Q: The target is a cupin type-2 domain-containing protein from a Marinimicrobia bacterium.

Target sequence: MKKTNITDIAPFYNIPLVEGRRIHLSGHLEIVHLALEPGGAMEAHSMPTDVFFYVLEGSGNLYVNDVQYSLGINEFIEVPKDTLRSWHNDSDFPLNLLVIKSISDQI

Starting minibinder: DLELYERLRREFEAAEREAEGMPKKERVRYLRRFKERLAEEEGSEEAARIIESLLNLYFFAHSMTVR

The predicted pose of the binder on its target:
């Protein structure tokens, strides 16, 4: 076992105003730390697994198809597989969240 | 540079559509070759970083392992 700070992990996803860091990957679990600076947004996408989002700091807007969900610190939501979603940080503060998903045995 | 990101994202989306019918191993190979070609055409470190991120998001979203 090893204690790790996210500052020691290179982002696998690094675009203007958005950084994603894979902090865990096992045979059945993947966890990503996602940081959006003010004005940052992730494009709409879907995943073949259910996904759990947990806000660590700040607040943001999650769009699931045409529906907006506002989440702030310690709020969380599960998005079903094969459902389009996107994240937007329309605030003046950093948004930090965990993306937690199960990994299919058939990968 | 959001304008650069949006242009590269659109190009990558087109490549994803082209690869949609391919078996998983072939899709990975095709998209990696596409990434290499597009990064060479752009010639900047920022573009290369964005293109790599787009590929990595695709692999993440489709539960494709890199290990």
């Amino acid at each position: 076992m090893k204690k790790t700070n996210i500052t020691d992990i290179a982002p696998f996803y690094n675009i203007p105003l958005v950084e994603g860091r894979r902090i865990h990957l096992s045979g059945h679990l993947e966890i990503v730390h996602l940081a959006l600076e003010p004005g940052g947004a992730m494009e709409a996408h879907s995943m073949p697994t259910d996904v759990f989002f947990y806000v660590l700091e700040g607040s943001g807007n999650l769009y699931v198809n045409d529906v907006q969900y506002s989440l702030g610190i310690n709020e969380f939501i599960e998005v079903p597989k094969d459902t389009l979603r996107s994240w937007h940080n329309d605030s003046d503060f950093p948004l930090n969240l965990l993306v937690i998903k199960s990994i299919s045995d058939q990968i | 540079d959001l304008e650069l990101y949006e242009r590269l994202r659109r190009e990558f989306e087109a490549a994803e559509r082209e690869a949609e019918g391919m078996p998983k191993k072939e899709r990975v190979r095709y998209l990696r070759r596409f990434k290499e070609r597009l990064a060479e055409e752009e010639g900047s470190e920022e573009a290369a970083r964005i293109i790599e991120s787009l590929l990595n998001l695709y692999f993440f979203a489709h539960s494709m392992t890199v290990r």

All structures and binding outcomes here come from computation, not measurement.

Does Leu57Phe in the binder strengthen or weaken the complex?

A: It is predicted to strengthen it. Leu57, on the binder's third helix, rests against the target's Tyr13 and Met42. Phenylalanine keeps both and also reaches His45, so the larger ring probably fills this site more completely. This becomes the working design.

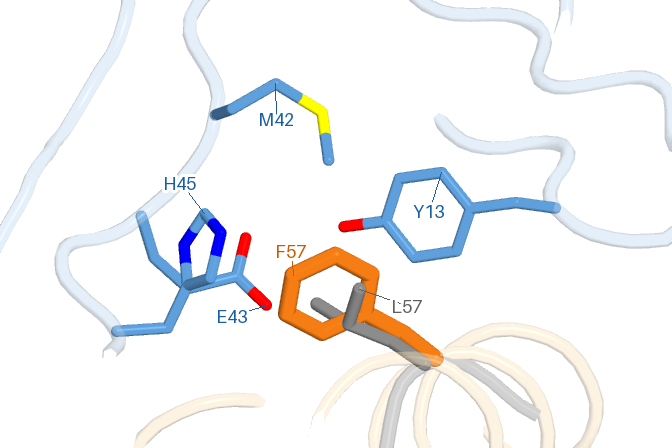
Leu57Phe beside the target's Tyr13, Met42 and His45, with the old side chain gray, the new one orange and target residues blue. The close-ups each come from a single predicted structure, whose polar contacts are dashed; some don't hold up in repeat predictions, and the text doesn't count them.

Q: Would Asp1Ser + Met64Ile disrupt binding?

A: No, predicted binding improves, and both are kept. Position 1 only grazes the target's Pro16 either way, and position 64, in the binder's tail, makes no lasting contact. The binder's Leu2 now settles against Pro16, which may help, but neither substitution can be credited alone.

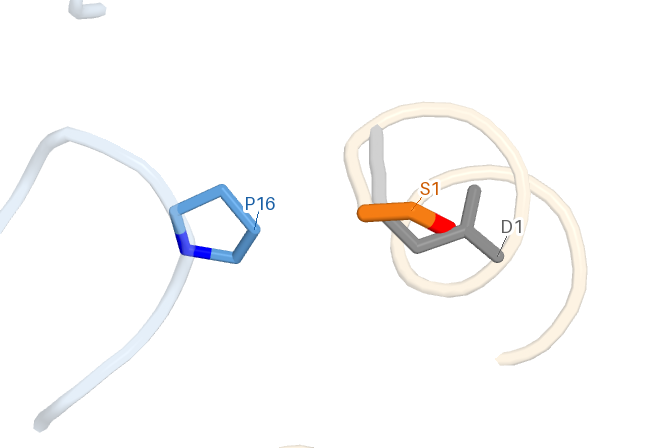
Asp1Ser near the target's Pro16.

Q: If the binder carried Ser1Pro + Phe60Asn, would binding get stronger?

A: No, it is predicted to weaken sharply, so the pair is dropped. Phe60, on the third helix, lies against the target's Phe12, Glu30, Val32, Met47 and Lys101. Asparagine hydrogen-bonds to Glu30 and Lys101 but gives up that packing, the likeliest cost. Pro1 still only grazes Pro16, while the binder's Leu2 loses Pro16 and its Ser63 loses a hydrogen bond to Lys101.

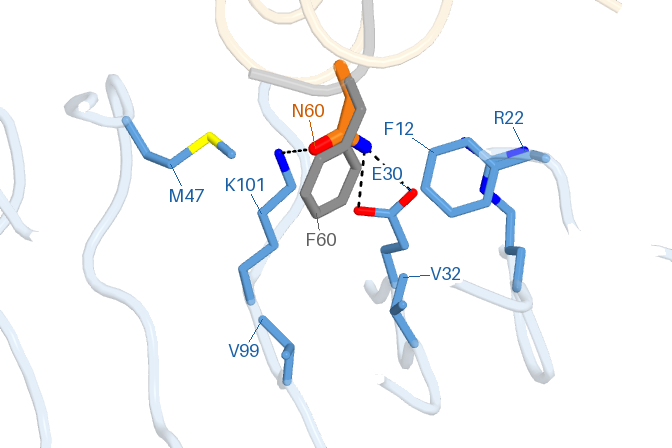
Phe60Asn among the target's Phe12, Glu30, Val32, Met47 and Lys101.

Q: Does Ser53Gln strengthen or weaken the complex?

A: It weakens it greatly in the prediction. Ser53, on the third helix, sits against the target's Tyr13 and Asn14 and hydrogen-bonds to the Asn14 backbone. With glutamine, no reliable binding arrangement emerges, perhaps because a longer side chain cannot fit so close to the strand. Serine stays.

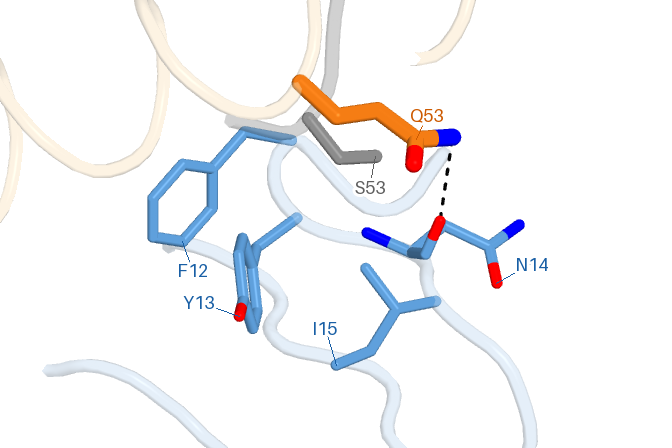
Ser53Gln beside the target's Tyr13 and Asn14.

Q: Would Leu54His + Phe57Tyr disrupt binding?

A: Yes, predicted binding suffers badly, and neither is kept. Leu54 only brushes the target's Tyr13, while Phe57 nestles against Tyr13, Met42 and His45. Both substitutions add polar groups that may be costly to bury, but the variant's placement is too uncertain to show which is responsible.

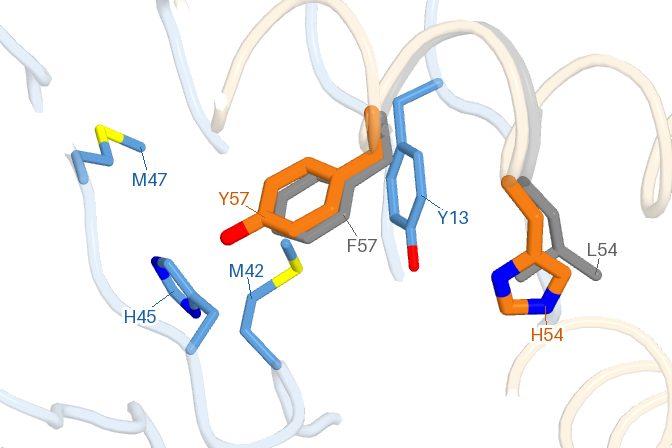
Leu54His + Phe57Tyr near the target's Tyr13, Met42 and His45.

Q: With Ser63Asn, would binding get stronger?

A: Yes, it is expected to. Ser63, just past the third helix, hydrogen-bonds to the target's Lys101. Asparagine preserves that bond and also meets Pro48, so its modest extra length seems useful. It joins the working design.

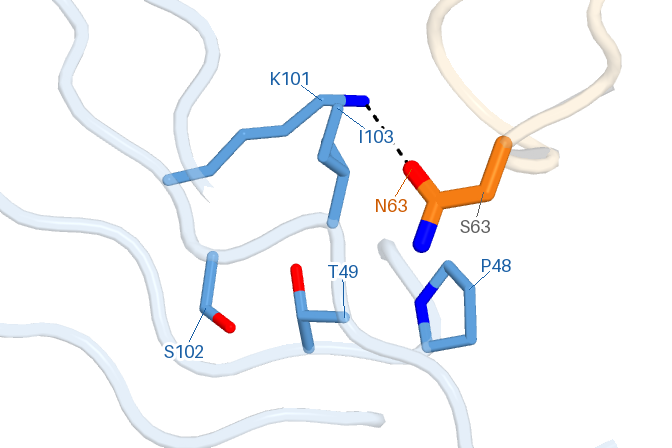
Ser63Asn near the target's Pro48 and Lys101.

Q: Does Phe60Tyr + Thr65Arg strengthen or weaken the complex?

A: The modelled complex is stronger, and both carry forward. Tyr60 retains phenylalanine's packing and its backbone hydrogen bond to the target's Lys101, and the hydroxyl may suit the charged Glu30 and Lys101 nearby. In the tail, Thr65 has no lasting partner, whereas the long arginine reaches the target's Leu25. Either could account for the gain.

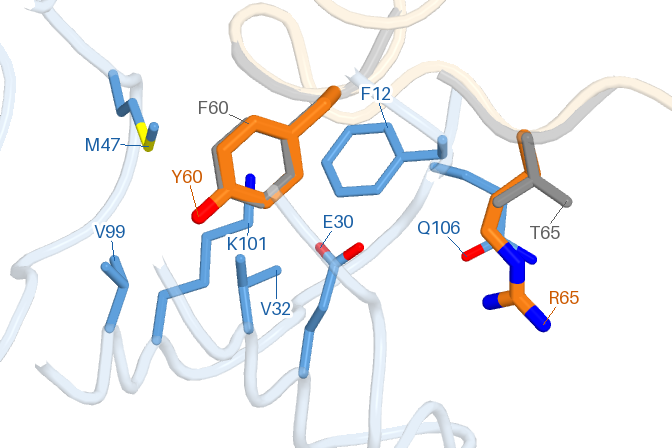
Phe60Tyr + Thr65Arg, with the target's Phe12, Glu30, Val32, Met47 and Lys101.

Q: Would Tyr5Leu + Tyr60Met disrupt binding?

A: Yes, predicted binding falls, so the working design stands. On the first helix, Leu5 touches the target's Ile15 and Pro16 as tyrosine does. Met60 keeps Phe12, Glu30 and Met47 but no longer packs against Val32 or Lys101, suggesting that a flexible chain covers this patch less well than a ring. A new salt bridge from the binder's Arg9 to the target's Glu43 does not make up the difference.

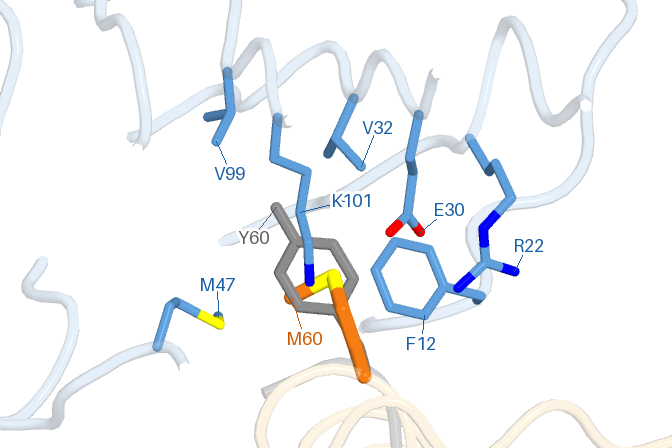
Tyr60Met among the target's Phe12, Glu30, Val32, Met47 and Lys101.

Q: If the binder carried Asn63Arg, would binding get stronger?

A: No, it is predicted to weaken. Arginine loses asparagine's contact with the target's Pro48 and its hydrogen bond to Lys101, whose positive charge may repel it. The binder's Arg65 also leaves the target's Leu25. Asn63 stays.

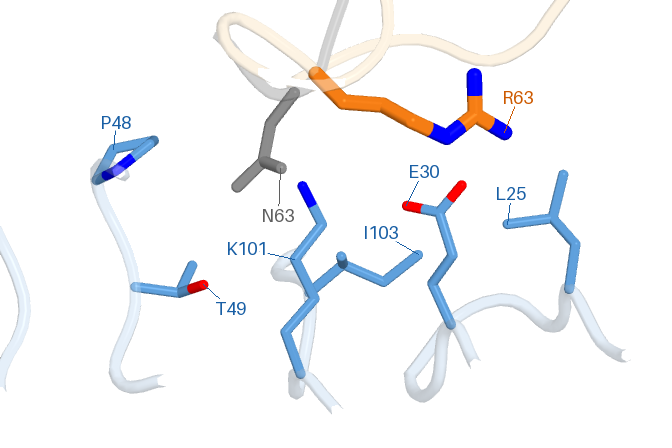
Asn63Arg near the target's Leu25, Pro48 and Lys101.

Q: Does Tyr60Glu strengthen or weaken the complex?

A: It weakens the modelled complex severely and is not kept. Glutamate forms salt bridges with the target's Arg22 and Lys101, but sits near the like-charged Glu30 and packs only against Phe12. The binder's Asn56, Asn63 and Arg65 lose contacts too. Charge pairing apparently cannot replace the ring's broad coverage.

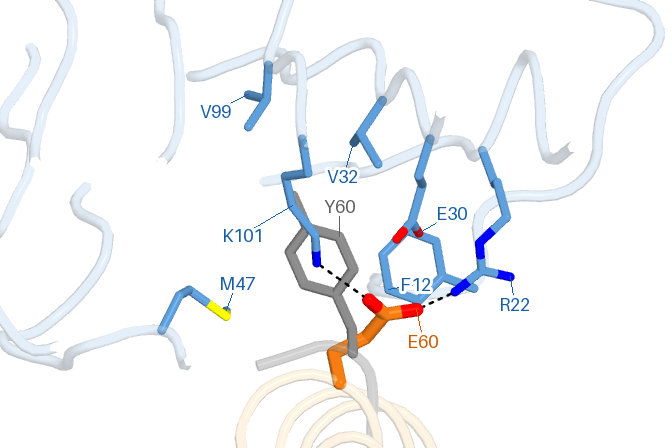
Tyr60Glu among the target's Phe12, Arg22, Glu30 and Lys101.

Q: Would Tyr5Leu + Glu13Lys disrupt binding?

A: No, predicted binding looks undisturbed. Leu5 holds the target's Ile15 and Pro16. Unlike the uninvolved Glu13, the binder's Lys13 forms a salt bridge with the target's Glu43, as does Arg9, while Leu2 slips off Pro16. Exposed salt bridges often add little because water competes for the charges. Neither substitution is adopted.

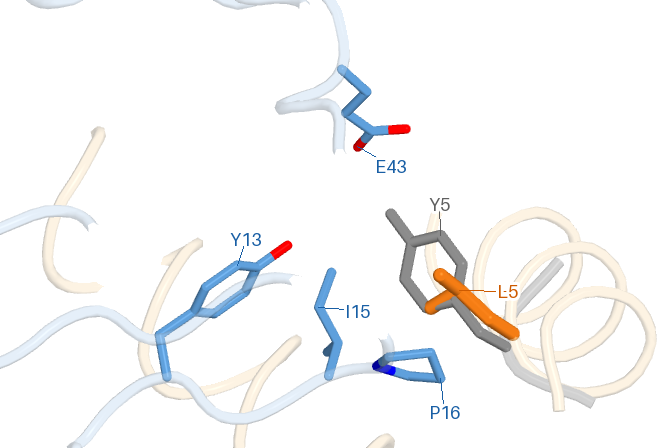
Tyr5Leu near the target's Ile15, Pro16 and Glu43.

Q: With Glu41Arg, would binding get stronger?

A: No, it is expected to stay about the same. Position 41, on the second helix, has no lasting target contact with either charge, which probably explains the indifference. Glu41 remains.

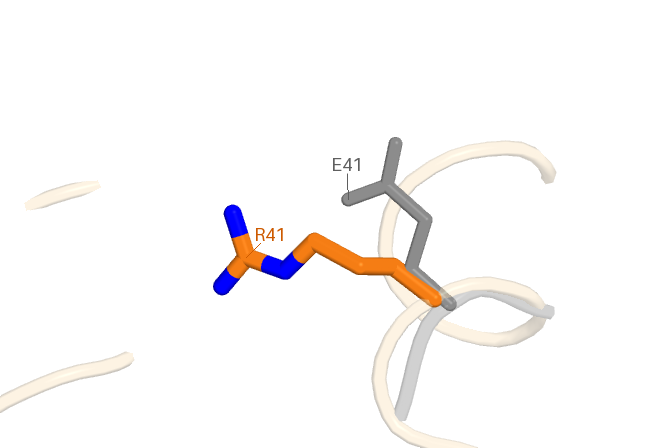
Glu41Arg, with no target residue close enough to draw.

Q: Does Glu13Lys alone strengthen or weaken the complex?

A: Neither, by the prediction, so it is left out. Here lysine, like glutamate, finds no steady partner. Its earlier bridge to the target's Glu43 therefore seems dispensable.

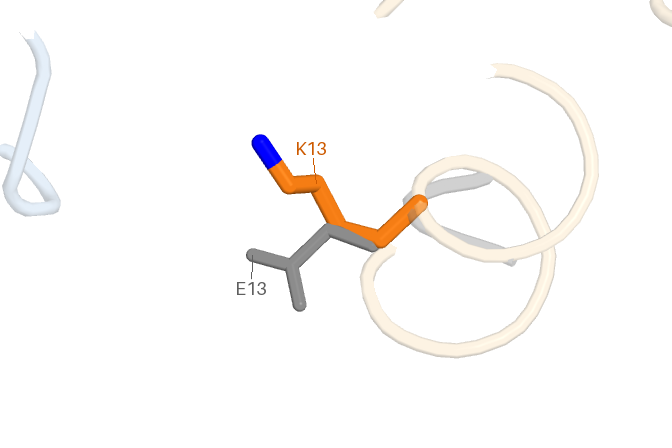
Glu13Lys, with no target residue near enough to show.

Q: Would His62Asn disrupt binding?

A: No, computed binding is essentially unchanged. Both side chains, at the end of the third helix, only skim the target's Pro48, so little seems to depend on them. His62 stays.

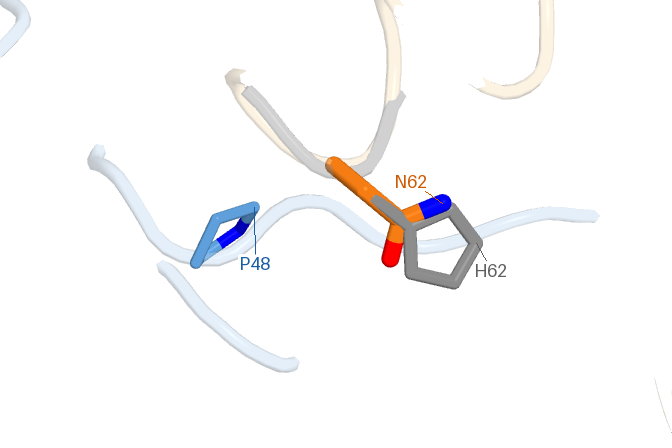
His62Asn near the target's Pro48.

Q: If the binder carried Ser1Lys + Asn63Trp, would binding get stronger?

A: No, it is predicted to become much weaker, and both are discarded. Lys1 grazes the target's Pro16 as serine does, but the binder's Leu2 loses that contact. Trp63 spreads over the target's Pro48, Thr49 and Ser104 yet lacks asparagine's hydrogen bond to Lys101. Arg63 also lacks it, which points to that bond, though Lys1 may contribute.

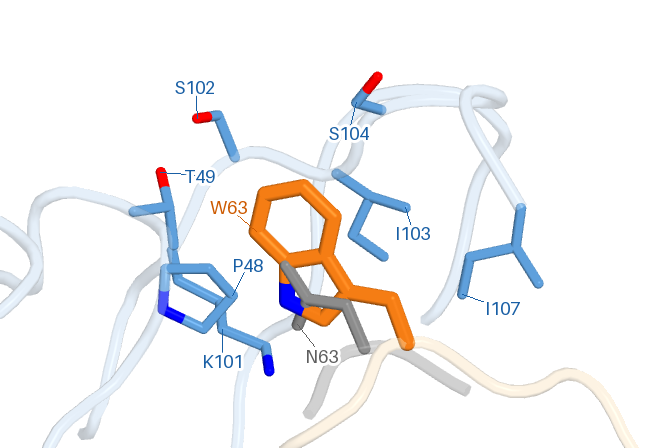
Asn63Trp near the target's Pro48, Thr49, Lys101 and Ser104.

Q: Does Tyr5Leu + Ile51Val strengthen or weaken the complex?

A: Neither is predicted, and the working design stands. Position 51, on the third helix, has no steady target contact before or after. Leu5 again meets the target's Ile15 and Pro16, while the binder's Arg9 bridges to Glu43 and its Leu2 leaves Pro16. With Tyr5Leu tolerated in two pairings, Tyr60Met is the likelier cause of the earlier decline.

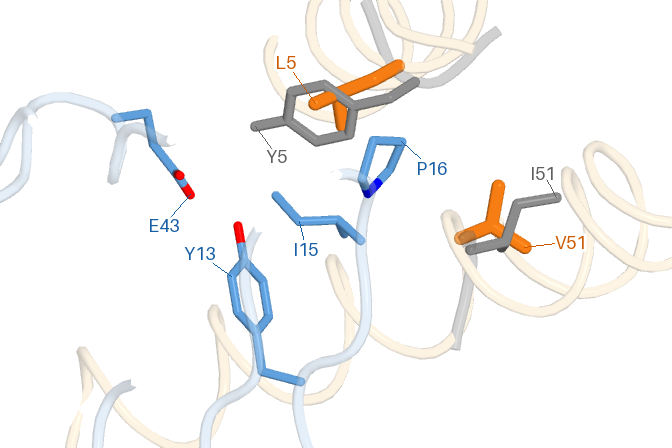
Tyr5Leu + Ile51Val, with the target's Tyr13, Ile15, Pro16 and Glu43.

Q: Which design comes out best overall?

A: The one carrying Asp1Ser + Leu57Phe + Phe60Tyr + Ser63Asn + Met64Ile + Thr65Arg. It is predicted to bind far better than the starting design, with a confidently modelled interface.

Its sequence: SLELYERLRREFEAAEREAEGMPKKERVRYLRRFKERLAEEEGSEEAARIIESLLNFYFYAHNIRVR

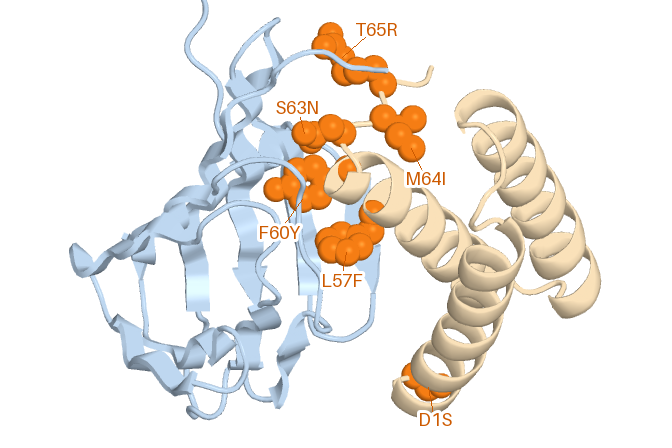
The final complex, with the target pale blue, the binder pale orange and side chains that differ from the start as orange spheres.

Q: What does this target want from a binder?

A: The predictions favor a helix laid closely along the target's Phe12 to Asn14, with the binder's small Ser53 and its Asn56 hydrogen-bonding to the backbone. They favor phenylalanine at 57 against Tyr13, Met42 and His45, and an aromatic ring at 60 across Phe12, Glu30, Val32, Met47 and Lys101. Position 63 does best with a compact, neutral hydrogen-bonding side chain, asparagine, linking Pro48 and Lys101. At the edges, the binder's Leu2, Ile50 and tyrosine or leucine at 5 cover the target's Pro16, and Arg65 reaches Leu25.

The predictions argue against lengthening residue 53, making 54 and 57 more polar together, giving up the ring at 60, or putting a bulky side chain at 63. Extra salt bridges and charge reversals at the periphery bring no predicted gain.